Binder replacements against a DUF2513 protein

The surface the binder covers is a patch of short strands and neighbouring loops on a DUF2513 domain-containing protein from Betaproteobacteria. Our binder, a 78-residue miniprotein, meets it with two helices. Nothing here is measured; every structure and binding outcome is a computed prediction.

Target: MTRDMDLVREILLAIDGHERGYAPQQMKFEGFTDEQIGYHVYILGQAGLLEVADASSIDGSSPKAIPINLTWAGHEFLANAREQSHWLQAKKLMKGAGEGSFQIWQSVLTKVVMNSLGL

Starting binder: SPTYRSVLRLMKRILVEAFENSDEEDAEILSSLYVDFKRAMRESGGEGERELVAAALRRLRRKLSPRYLIFIEEFEAQ

Folding the sequences together gives this model.
């Protein structure tokens, strides 16, 4: 299952927007299946952006996890990815590079944010 | 005896079970207790682990619905 950076951003925004300091119990995003959401929560846990509980089965289904809370790194990523115009600009830059590493995504987002501030 | 890490694993285990049962209330309780327990351990600087672990287990028993108490009993029997 391919990593979708739009879904990554939507998951982080939803958890950050929750009234409490922990994830909402349900998340739905138009255009994404529950299987995709569960998989992205799982890999966001591997990336250290979310604290998660592994809910994967041994039956050969896709890995999945339940979100608990954003980590510090999750908040830092989201701080640069929150503004829609910055996100769209970063996606345009990343299309030129193909599917880049997460570290490249963070560097590009930082550059986009810095440019918007005139720095 | 129970440790900080083993109690975190217990909480995650019960959280998964609560999700599988569609127990939104207990899942929310678990998420809250998990975050609170991590914060308490960090604020203590790691001191008083035994007391913090005992307090966390008491809170789990007090707040969770009866269907999840078996997980705590099995955990403590180890």

Replacements always refer to the binder. Each candidate is built on the parent, the best design so far, and compared with it.

1. Problem: Binder A27, on helix 2, grazes target Q25. Would A27N outcompete the parent? Solution: No, it is predicted to lose, and is dropped. Asparagine grazes Q25 just as alanine does, so the contacts do not explain the loss.

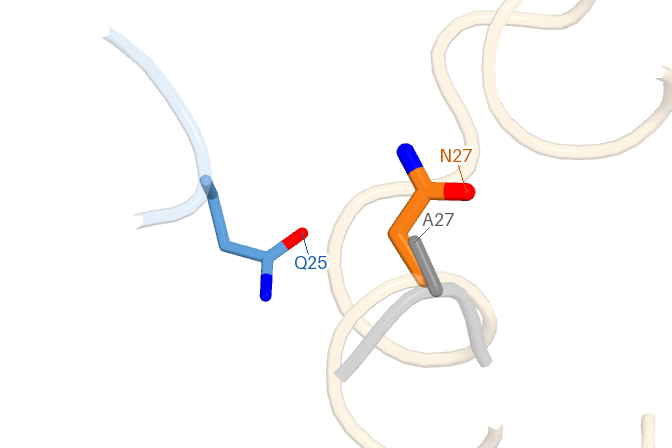
A27N beside target Q25, with the old side chain gray, the new one orange and target residues blue. Only one of the repeated predictions is pictured each time, with dashes for its possible hydrogen bonds; the discussion ignores those that don't recur across predictions.

2. Problem: Binder K12, on helix 1, forms a salt bridge with target E51, hydrogen-bonds to the V52 backbone and lies against A53 and I68. With K12M, would the binder hold on more firmly? Solution: No, far less firmly in the prediction. No reliable pose emerges. Methionine has similar reach but lacks the charged amine, which probably anchors this position.

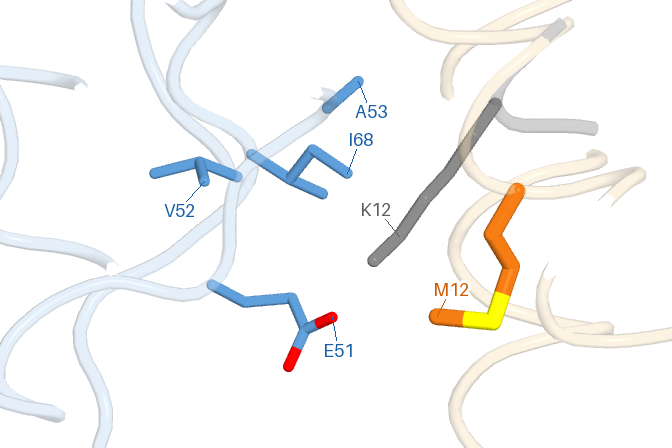
K12M laid onto the parent's pose, with target E51, V52, A53 and I68.

3. Problem: Besides K12, binder F19 (helix 1) touches target Q25 and I66, while on helix 2, E24 hydrogen-bonds to target Q26 and V35 touches target N69. Is it true that K12R/F19W/E24D/V35P would leave binding unaffected? Solution: No, predicted binding drops sharply, and the placement is uncertain. Proline may disrupt helix 2, but no replacement is isolated.

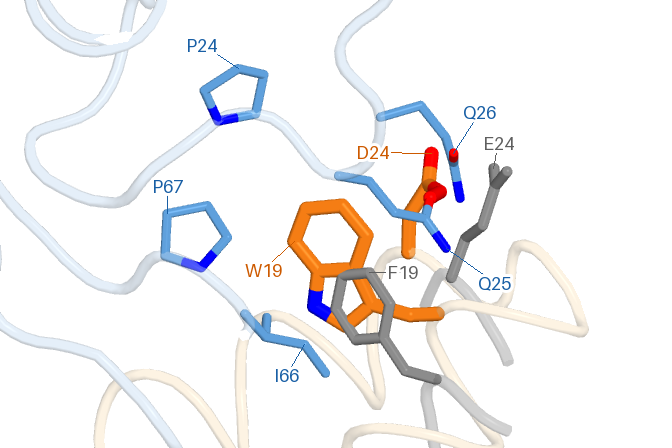
F19W and E24D near target Q25, Q26 and I66.

4. Problem: Binder E28, on helix 2, hydrogen-bonds to target Y22 and rests against Y22 and Q25. What verdict would you give E28P? Solution: Strongly unfavourable, as modelled, with no dependable pose. Proline removes both the carboxylate and a backbone hydrogen-bond donor, likely costing the Y22 bond and straining the helix.

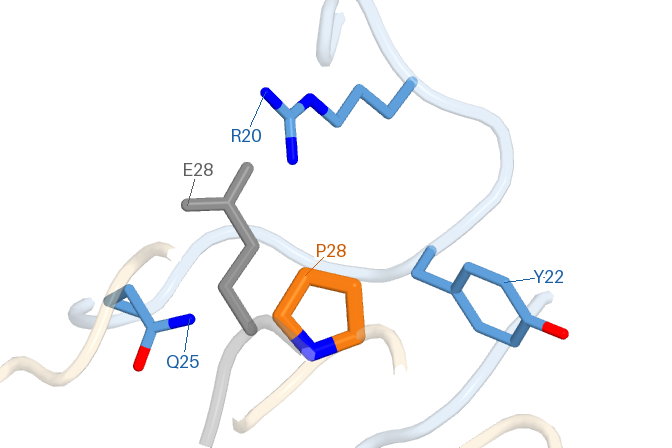
E28P with target R20, Y22 and Q25.

5. Problem: On helix 2, binder S31 touches target Y22, and Y34 hydrogen-bonds to target E51 while lying against E51 and I68. Explain what F19L/E24M/S31T/Y34F does to binding. Solution: It severely impairs predicted binding, leaving the pose unresolved. Phenylalanine lacks the hydroxyl that bonds to E51, one possible cause among several.

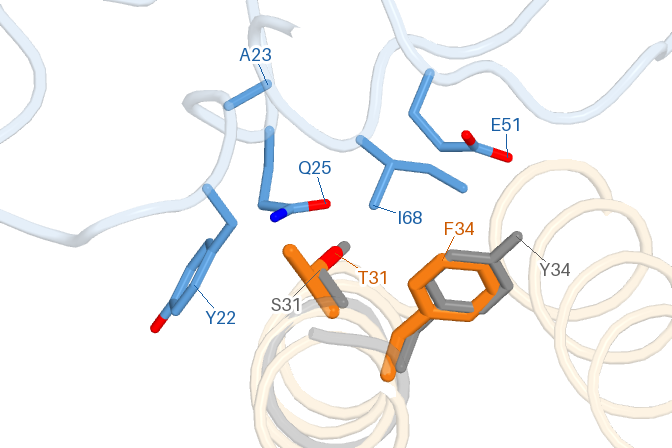
Y34F and S31T laid onto the parent's pose, with target Y22, Q25, E51 and I68.

6. Problem: Return to binder K12, the partner of target E51 and V52. True or false: K12G would boost affinity. Solution: False; computed affinity falls steeply. Glycine only brushes target D54, and the pose shifts. Binder L15, V16 and E24 lose target I68, A55 and Q26 respectively, while binder D23, E28 and S31 gain contacts with target Q25, R20 and I68. Lysine apparently helps fix the binder's position.

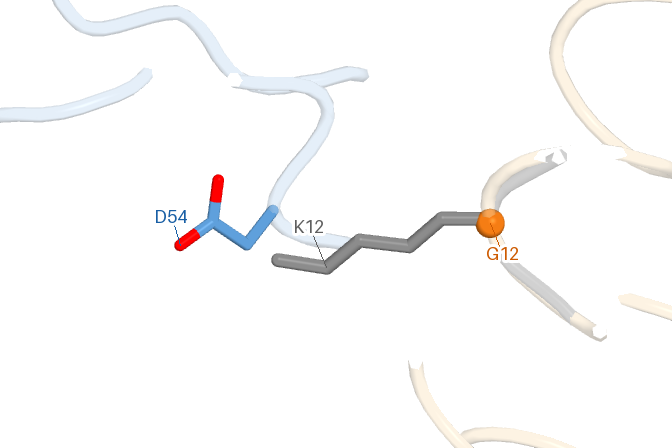
K12G near target D54, with the parent laid onto the new pose.

7. Problem: Binder E28 and Y34 hydrogen-bond to target Y22 and E51 respectively. Would E28L/Y34L outcompete the parent? Solution: No, it is expected to lose heavily, and no trustworthy complex forms. Leucine can make neither bond, though the two effects cannot be separated.

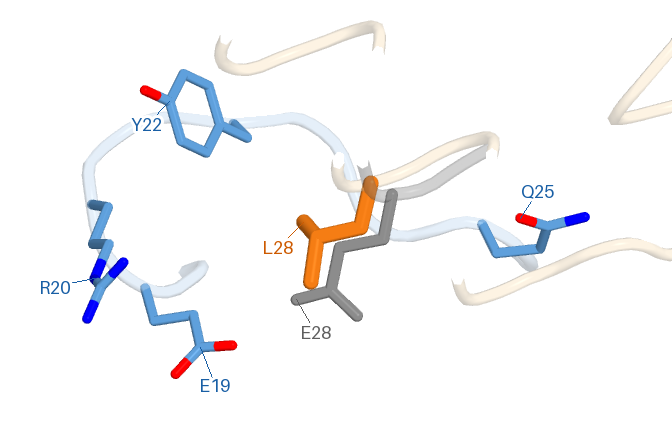
E28L with target E19, R20, Y22 and Q25.

8. Problem: Binder V16, on helix 1, touches target A55 and I66, and we know the contacts of K12, F19 and E28. Would K12D/V16I/F19V/E28D give a firmer grip? Solution: No, the modelled grip is much weaker and the pose doubtful. Aspartate at 12 could repel target E51, but the other replacements may contribute.

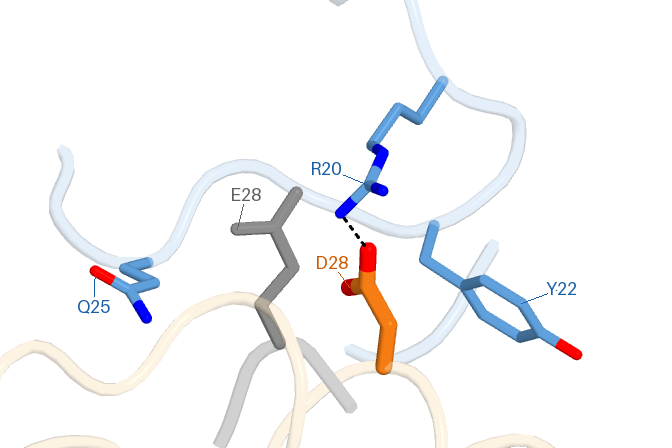
E28D with target R20, Y22 and Q25.

9. Problem: Binder F19 lies against target Q25 and I66. Is it true that F19M would leave binding unaffected? Solution: No, predicted binding drops. Methionine touches the same two residues, so the contacts offer no explanation. The starting design remains the parent.

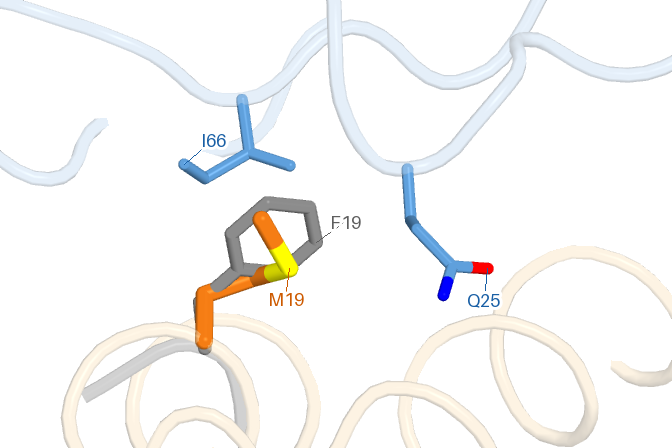
F19M with target Q25 and I66.

10. Problem: Binder S31 touches only target Y22. What verdict would you give S31Q? Solution: Favourable; predicted binding rises, and this candidate becomes the parent. Glutamine keeps the Y22 contact and adds hydrogen bonds to target Q25 and the P67 backbone. Its longer side chain likely reaches polar partners that serine cannot.

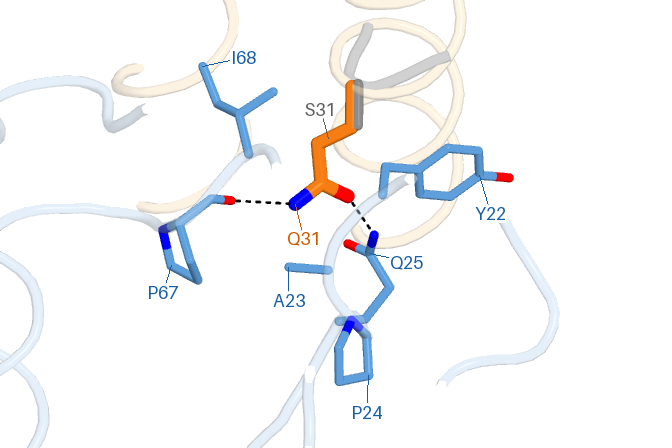
S31Q with target Y22, Q25 and P67.

11. Problem: Binder F19 now touches only target I66, while Q31 engages target Y22, Q25 and P67. Explain what F19Y/Q31S does to binding. Solution: It impairs computed binding and is dropped. Tyrosine keeps I66 and bonds to the Q25 backbone, and binder K38 gains a hydrogen bond to target N69. Serine, however, gives up both of glutamine's bonds, which plausibly outweighs those gains.

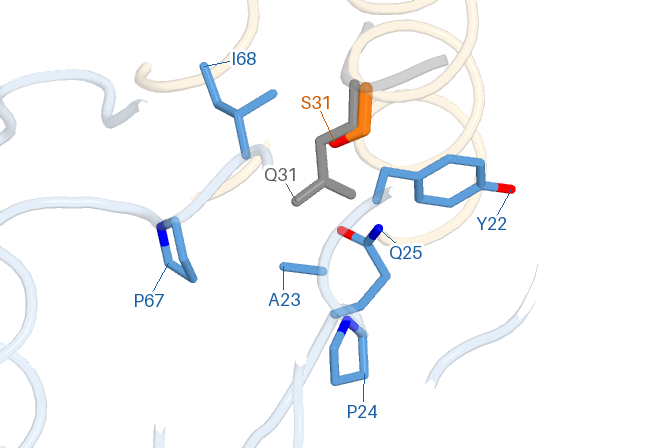
Q31S with target Y22, Q25 and P67.

12. Problem: Binder K38, on helix 2, forms a salt bridge with target E51, which Y34 also binds; F19 and E28 meet target I66 and Y22. True or false: F19W/E28Q/Y34K/K38R would boost affinity. Solution: False; predicted affinity falls greatly, with no credible pose. Altering two partners of E51 may upset their geometry, although no single cause is established.

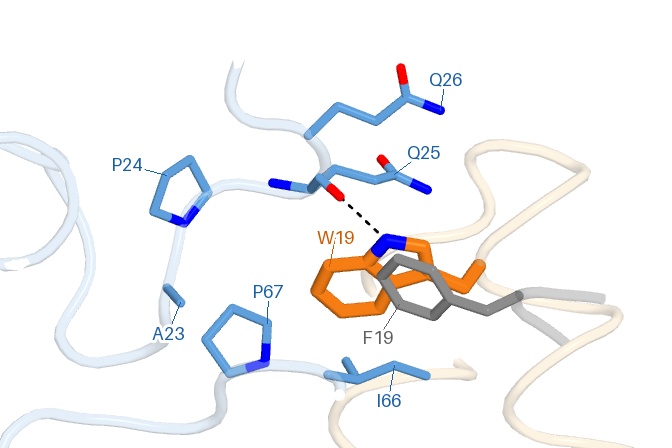
F19W with target Q25, Q26, I66 and P67.

13. Problem: Binder F19 touches target I66, and K38 pairs with target E51. Would F19Q/K38I outcompete the parent? Solution: No, it trails far behind in the prediction, without a settled pose. Isoleucine cannot form the salt bridge, a plausible cause, but F19Q may share responsibility.

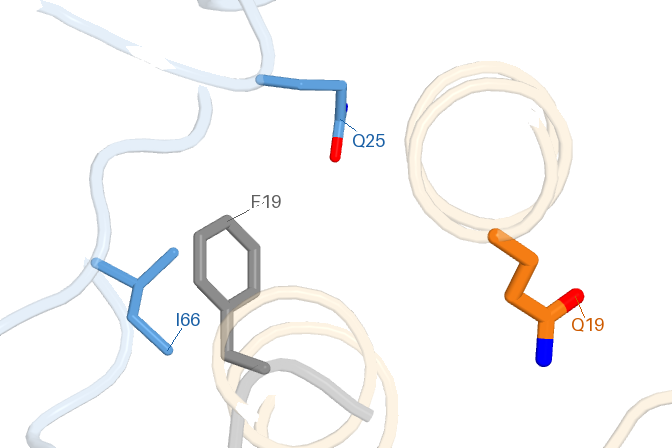
F19Q laid onto the parent's pose, with target Q25 and I66.

14. Problem: Binder F19 rests on target I66, and E24 hydrogen-bonds to target Q26. With F19N/E24V, would the binder hold on more firmly? Solution: Yes, more firmly as modelled, and both replacements are carried forward. Asparagine still touches I66, while valine trades the Q26 bond for contact with target Q25. An exposed hydrogen bond may be worth little because water competes for it, but neither replacement can be credited alone.

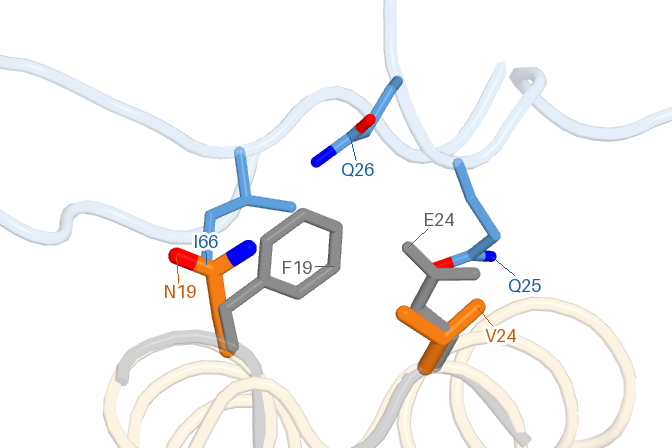
F19N and E24V with target Q25, Q26 and I66.

15. Problem: Binder A55, on helix 3, has no lasting contact with the target. Is it true that A55E would leave binding unaffected? Solution: Yes, predicted binding is essentially unchanged, so the parent stays. Glutamate makes no lasting contact either, presumably because it sits away from the interface.

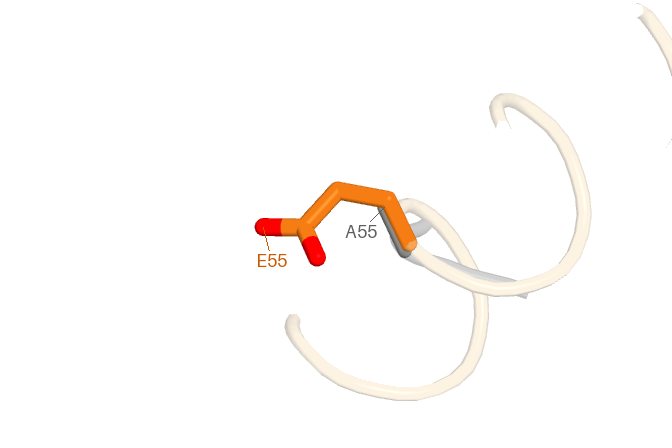
A55E, with no target residue close enough to be drawn.

16. Problem: Binder V35 touches target N69, whereas S22, in a loop, and R50 and K63, on helix 3, make no stable target contact. What verdict would you give S22G/V35L/R50A/K63R? Solution: Favourable; predicted binding rises, and all four are kept. Leucine reaches target I68 as well as N69, glycine grazes target Q26, and positions 50 and 63 still make no steady contact. Binder Q31 adds a bond to the target A23 backbone, while V16 loses target I66 and E28 loses target Q25. Fuller hydrophobic cover of I68 may help, but is not tested alone.

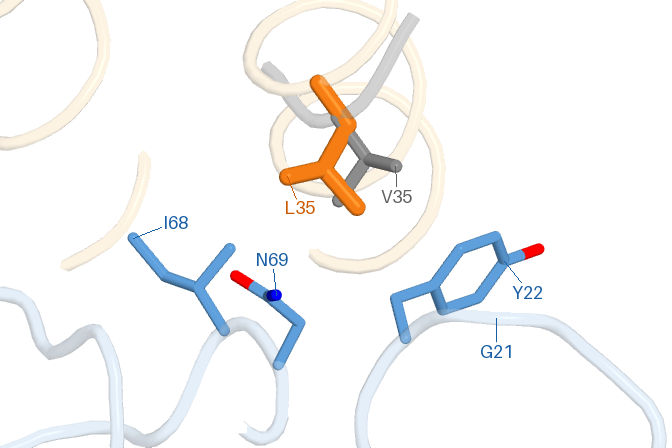
V35L with target G21, Y22, I68 and N69.

The best design overall carries F19N/S22G/E24V/S31Q/V35L/R50A/K63R. It is predicted to bind far better than the start, with a confidently modelled interface.

Final binder: SPTYRSVLRLMKRILVEANENGDVEDAEILQSLYLDFKRAMRESGGEGEAELVAAALRRLRRRLSPRYLIFIEEFEAQ

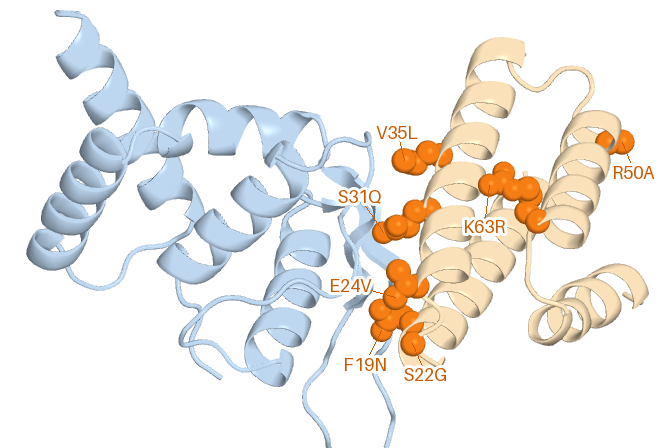
The final complex, with the target pale blue, the binder pale orange and side chains that differ from the start as orange spheres.

What does this target want? Around target E51, the predictions favour lysines at binder positions 12 and 38 and a hydrogen-bonding tyrosine at 34. The evidence is firmest for K12, since 34 and 38 change only in combinations. Along the target's Y22 loop, they favour glutamate at 28, with S32 alongside, and a long polar glutamine at 31 that reaches Q25 and the A23 and P67 backbones.

The favoured design also lays hydrophobic binder residues on the target: L15 on I66 and I68, V16 on A53 and A55, and L35 on I68 and N69. Binder position 19 need not be aromatic, as asparagine works when paired with valine at 24.

The predictions argue against replacing K12, putting proline in helix 2, removing the polar partners of target E51 and Y22, or making A27N or F19M alone.